Designing a nanobody against a bacterial PadR protein

The target is a bacterial protein containing a PadR transcription regulator N-terminal domain: MIPSGENWKTQIRKGYIELCVLLLIRAHTRIYGFDLIEKLSVSELAVKEGTLYPLLSRMTTDGLLSANWEMEAVKGHPRKFYSLTRAGNRALDEMVGEFERMVRTFERLAQAEKGTK

The starting nanobody is: QVQLVESGGGLVQAGGSLRLSCAASGFTSSIVESHWYRQAPGKEREWVAAIEGYGGDTHYADSVKGRFTISRDNAKNTVYLQMNSLKPEDTAVYYCNVEAVSSRGRLRDYWGQGTQVTVSA

The site spans a mostly helical patch around target F34, E49 and Y53, and strands carrying target W69, H77 and K80. Numbering is sequential along each chain, and residues not marked as the target's belong to the nanobody. All structures and outcomes here are computed, not measured, so real binding may differ. Each round changes the baseline, the best design so far.

Q: H35 in CDR1 rests against target H77 and hydrogen-bonds to it. What does H35T do?

A: The design ranks worse. Threonine only grazes target P78, and E33 loses its hold on target Y32. The shorter side chain probably cannot reach target H77.

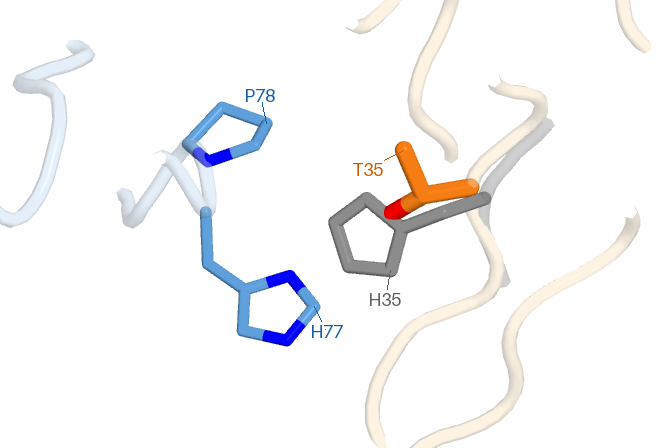
H35T beside target H77 and P78, with the old side chain gray, the new one orange and target residues blue. Each close-up shows one of several predicted models, with close polar atoms joined by dashes; the text goes by what most predictions agree on, which may be fewer bonds.

Q: V101 in CDR3 lies against target F34 and E49. How does V101L fare?

A: Predicted binding is greatly reduced. Leucine touches the same residues, while L107 leaves target Y32. These contacts hardly explain so large a drop, though the space may favor a β-branched shape.

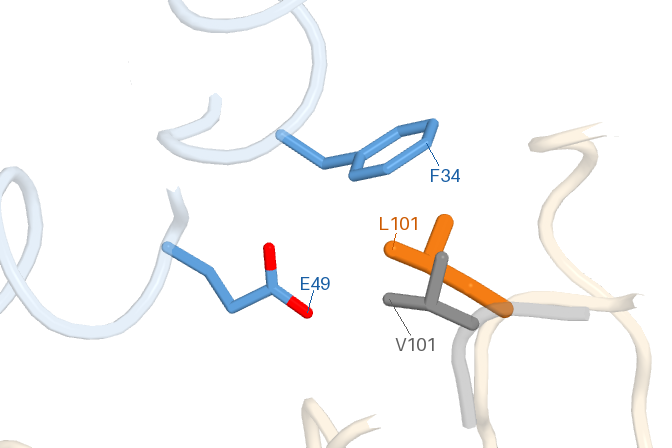
V101L with target F34 and E49.

Q: Y54 in CDR2 covers target E49, G50 and Y53, and D109 in CDR3 forms a salt bridge with target K75. What follows from Y54Q/D109W?

A: The variant is far inferior by the score. It cannot be placed reliably on the target. Losing the ring or the charge could be responsible, as could the bulk of tryptophan.

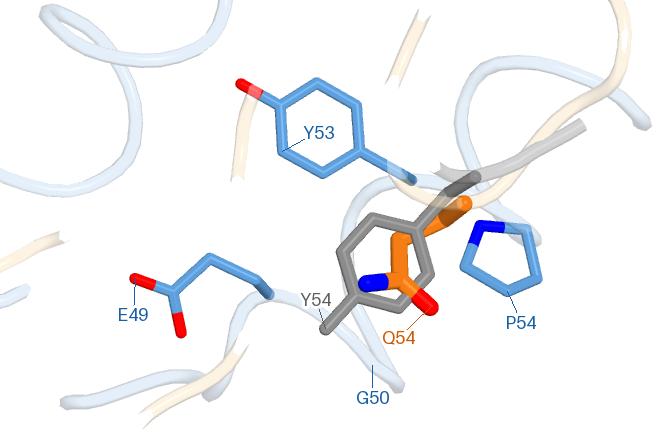
Y54Q with target E49, G50, Y53 and P54.

Q: V32 in CDR1 touches target Y53, D57 in CDR2 hydrogen-bonds to target W69 and pairs with target K80, and G105 in CDR3 grazes target F34. What about V32P/D57E/G105V?

A: This ranks far worse. The modelled complex is too uncertain to show new contacts, and no single substitution can be blamed.

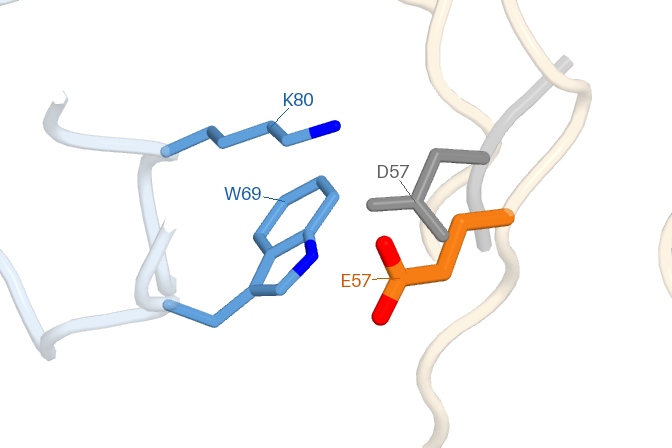
D57E with target W69 and K80.

Q: D57 engages target W69 and K80, while V101 meets target F34 and E49. What happens with D57F/V101K?

A: Predicted binding falls sharply. No dependable arrangement emerges. Phenylalanine cannot form a salt bridge and lysine brings charge to a hydrophobic contact, so either may contribute.

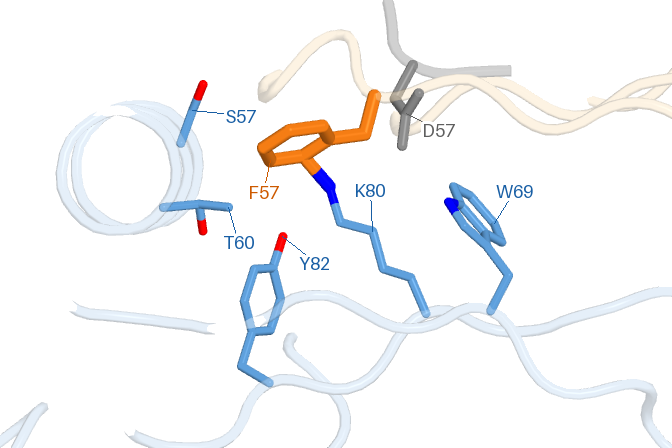
D57F with target S57, T60, W69, K80 and Y82.

Q: V32 rests on target Y53. What is the effect of V32I?

A: The design ranks better and replaces the starting nanobody as the baseline. Isoleucine keeps target Y53 and also reaches target F34 and E49, so its extra carbon probably fills space between the helices.

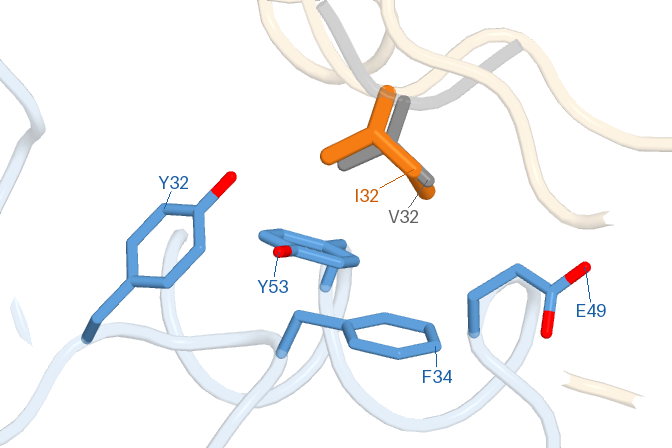
V32I with target Y32, F34, E49 and Y53.

Q: In CDR3, R104 has no lasting contact with the target, and G105 only brushes target F34. How does R104G/G105P compare?

A: Predicted binding is improved, and both substitutions join the baseline. P105 settles against target I37 and S41, while G104 has no regular partner. Proline may add nonpolar contact and stiffen the loop, but its effect cannot be separated from the removal of arginine.

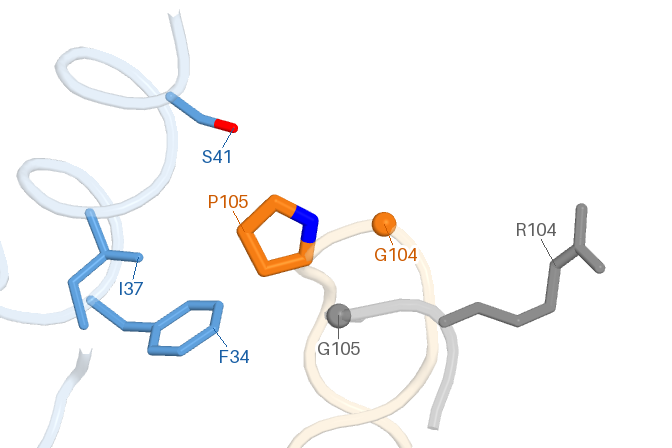
R104G/G105P with target F34, I37 and S41.

Q: In CDR2, E52 lies against target W69 and K80, forming a salt bridge with the lysine, and G55 has no stable partner. V101 touches target F34 and E49. What does E52D/G55D/V101I do?

A: Predicted binding is about unchanged, so the baseline stays. Both aspartates pair with target K80, and I101 keeps valine's contacts, but I32 loses target F34 and E49. Gains and losses may cancel.

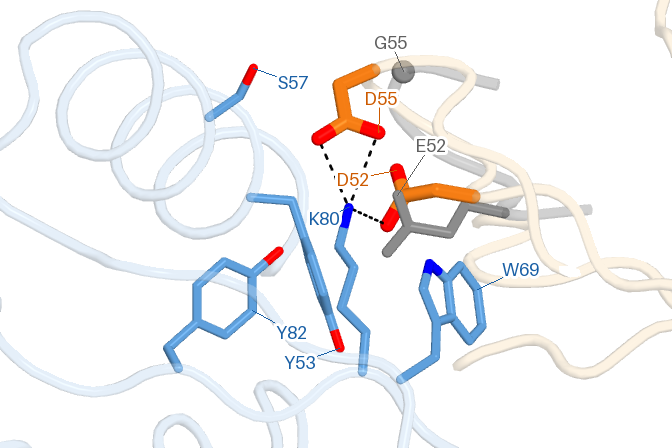
E52D and G55D near target Y53, W69, K80 and Y82.

Q: E52 leans on target W69 and K80. What comes of E52D alone?

A: It is inferior by the score. Aspartate keeps the salt bridge but no longer packs against target K80, and hydrogen bonds from S30 to target E49 and from E33 to target Y32 disappear. The shorter acid may shift how the nanobody sits.

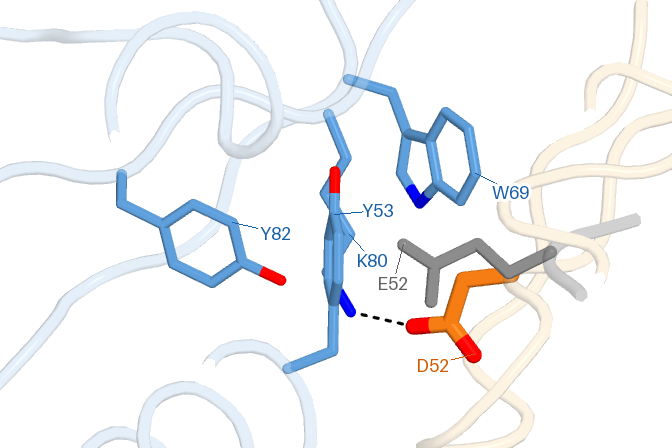
E52D with target Y53, W69, K80 and Y82.

Q: I32 contacts target F34, E49 and Y53; Y54 covers target E49, G50 and Y53; and P105 meets target I37 and S41. Where does I32L/Y54K/P105I rank?

A: It ranks far worse. L32 keeps the same partners, but K54 makes no lasting contact and I105 only skims the helix. The losses at 54 and 105 are the likelier causes.

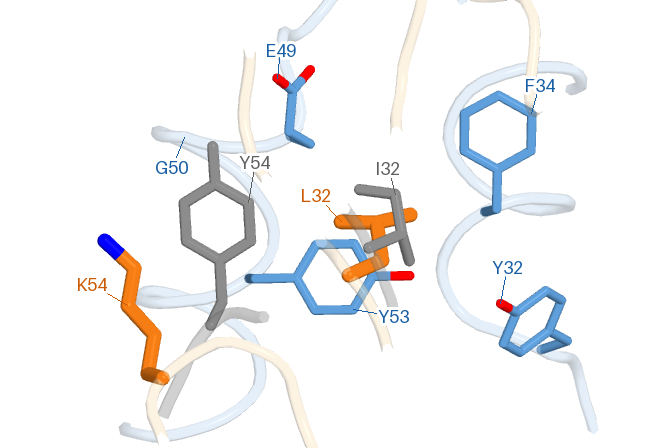
I32L and Y54K with target Y32, F34, E49, G50 and Y53.

Q: Y54 spreads over target E49, G50 and Y53. What happens with Y54R?

A: Predicted binding is reduced. Of those partners, arginine retains only target Y53. A flat ring probably fits better over the helix surface that glycine leaves open.

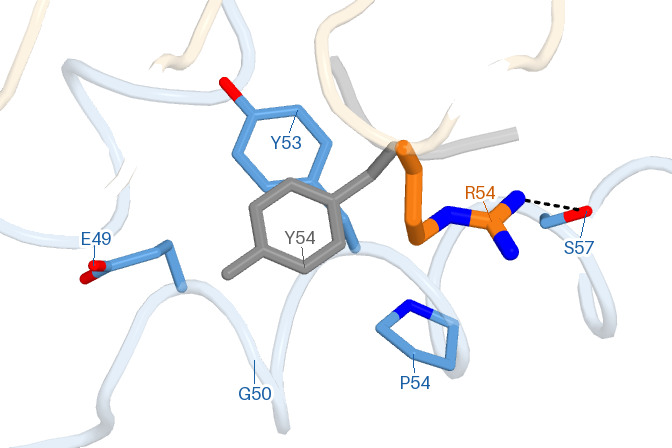
Y54R with target E49, G50, Y53, P54 and S57.

Q: E52 contacts target W69 and K80, and V101 contacts target F34 and E49. How does E52D/V101I fare?

A: The pair ranks worse. Both positions keep their partners, but I32 loses target F34 and E49, and E33 loses its hydrogen bond to target Y32. The same pair with G55D roughly matches the baseline, which suggests that the added salt bridge compensates.

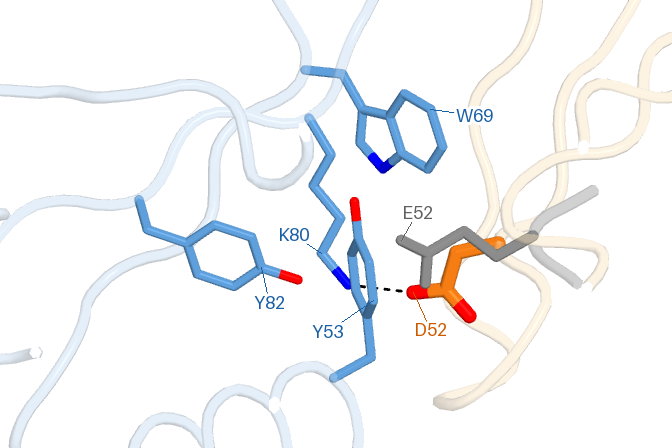
E52D near target Y53, W69, K80 and Y82.

Q: H35 sits against target H77, and Y54 against target E49, G50 and Y53. What does H35N/Y54Q bring?

A: The result is inferior by the score. N35 still touches target H77, but Q54 holds only target Y53, and E33 parts from target Y32. The loss of either ring could matter.

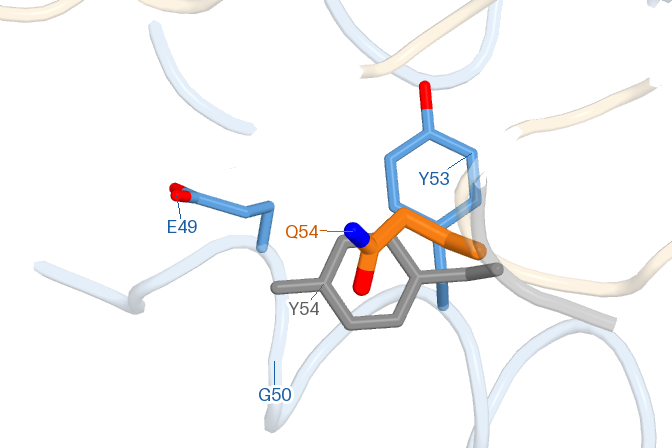
Y54Q with target E49, G50 and Y53.

Q: T58 in CDR2 makes glancing contact with target W69. What is the effect of T58M?

A: The design ranks about the same, and the baseline keeps threonine. Methionine also just brushes target W69, so this side chain probably contributes little.

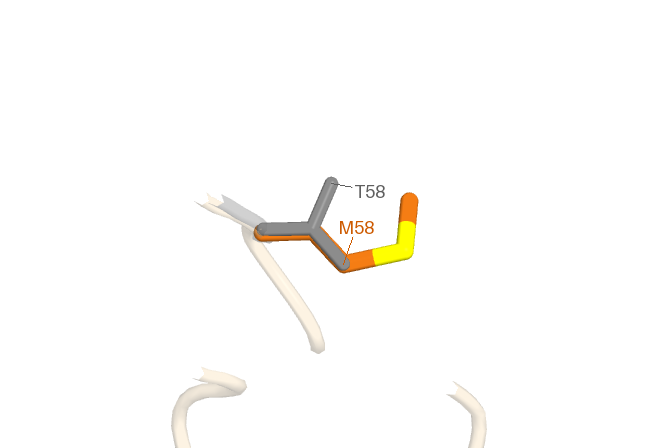
T58M, with no target residue near enough to draw.

Q: E52 engages target W69 and K80, while G53 and G55 have no consistent partners. How does E52D/G53M/G55D compare?

A: It is superior by the score and becomes the baseline. Both aspartates form salt bridges with target K80, Y54 gains target P54, and framework W47 gains target M71. Since E52D alone ranks worse, the paired acids plausibly help. They also occur in a round with no net gain, however, so adding M53 or retaining V101 seems to matter too. M53 has no lasting target contact to explain a role.

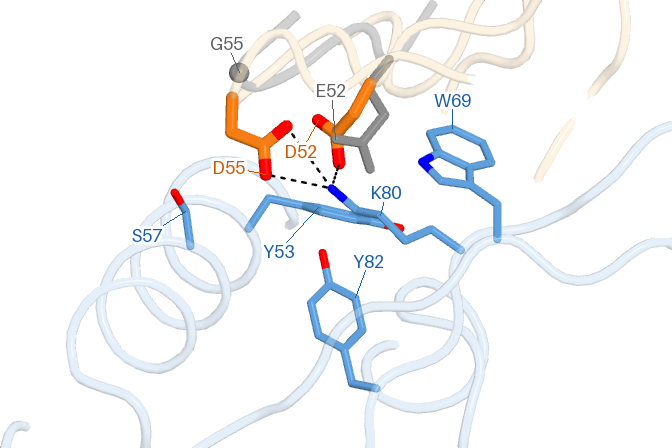
E52D and G55D with target Y53, S57, W69, K80 and Y82.

Q: Y54 now covers target E49, G50, Y53 and P54, and D55 pairs with target K80. What follows from Y54W/D55E?

A: Predicted binding is reduced. Tryptophan keeps the same partners, and E55 keeps the salt bridge while adding hydrogen bonds to target S57 and Y82. However, P105 loses target F34 and I37. The larger side chains may gain local contacts at the expense of CDR3.

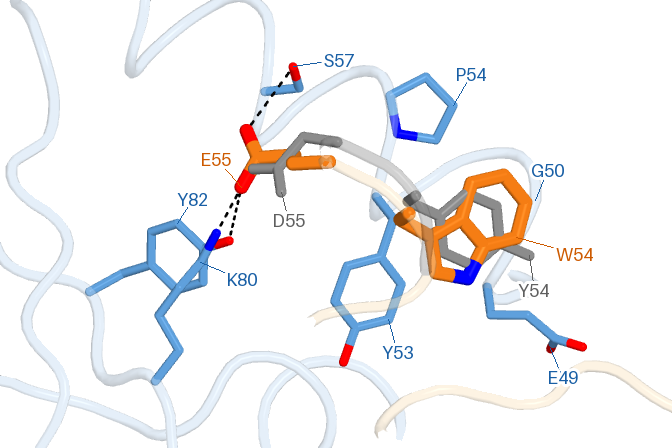
Y54W/D55E near target E49, G50, Y53, S57, K80 and Y82.

Q: I32 now touches target E49 and Y53. What does I32L do?

A: Predicted binding is essentially unchanged, and I32 stays. Leucine keeps both partners and adds target F34, while E33 trades target W69 for target Y32. The position appears to accept either shape.

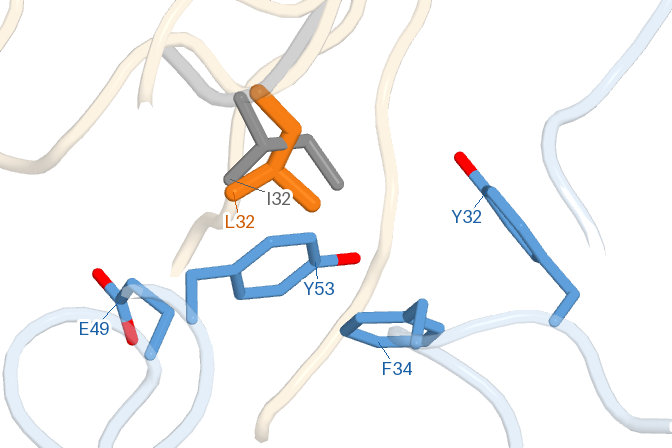
I32L with target Y32, F34, E49 and Y53.

The best design carries V32I/E52D/G53M/G55D/R104G/G105P, ranks far better than the start and has a confidently predicted interface: QVQLVESGGGLVQAGGSLRLSCAASGFTSSIIESHWYRQAPGKEREWVAAIDMYDGDTHYADSVKGRFTISRDNAKNTVYLQMNSLKPEDTAVYYCNVEAVSSGPRLRDYWGQGTQVTVSA

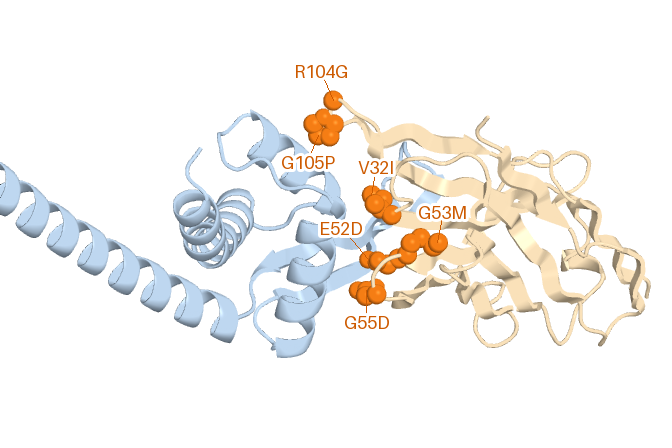
The final complex, with the target pale blue, the nanobody pale orange and side chains that differ from the start as orange spheres.

On the target's helices, the predictions favor closely fitted hydrophobic side chains: isoleucine or leucine at 32, tyrosine at 54 over target G50 and Y53, and valine at 101 against target F34. Proline at 105, tested together with glycine at 104, extends this surface to target I37.

Along the strands, they favor acids facing the basic residues. D52, D55 and D57 surround target K80, in a loop that also carries M53, while E99 pairs with target K75 and R79, and D109 with target K75. The rings of H35, Y37 and W47 gather around target H77.

The predictions disfavor threonine at 35, leucine at 101, long polar or basic side chains at 54, aspartate at 52 without D55, and enlarging 54 and 55 together. Designs that replace D57 or D109 also rank far worse, although each carries other substitutions that may share the blame.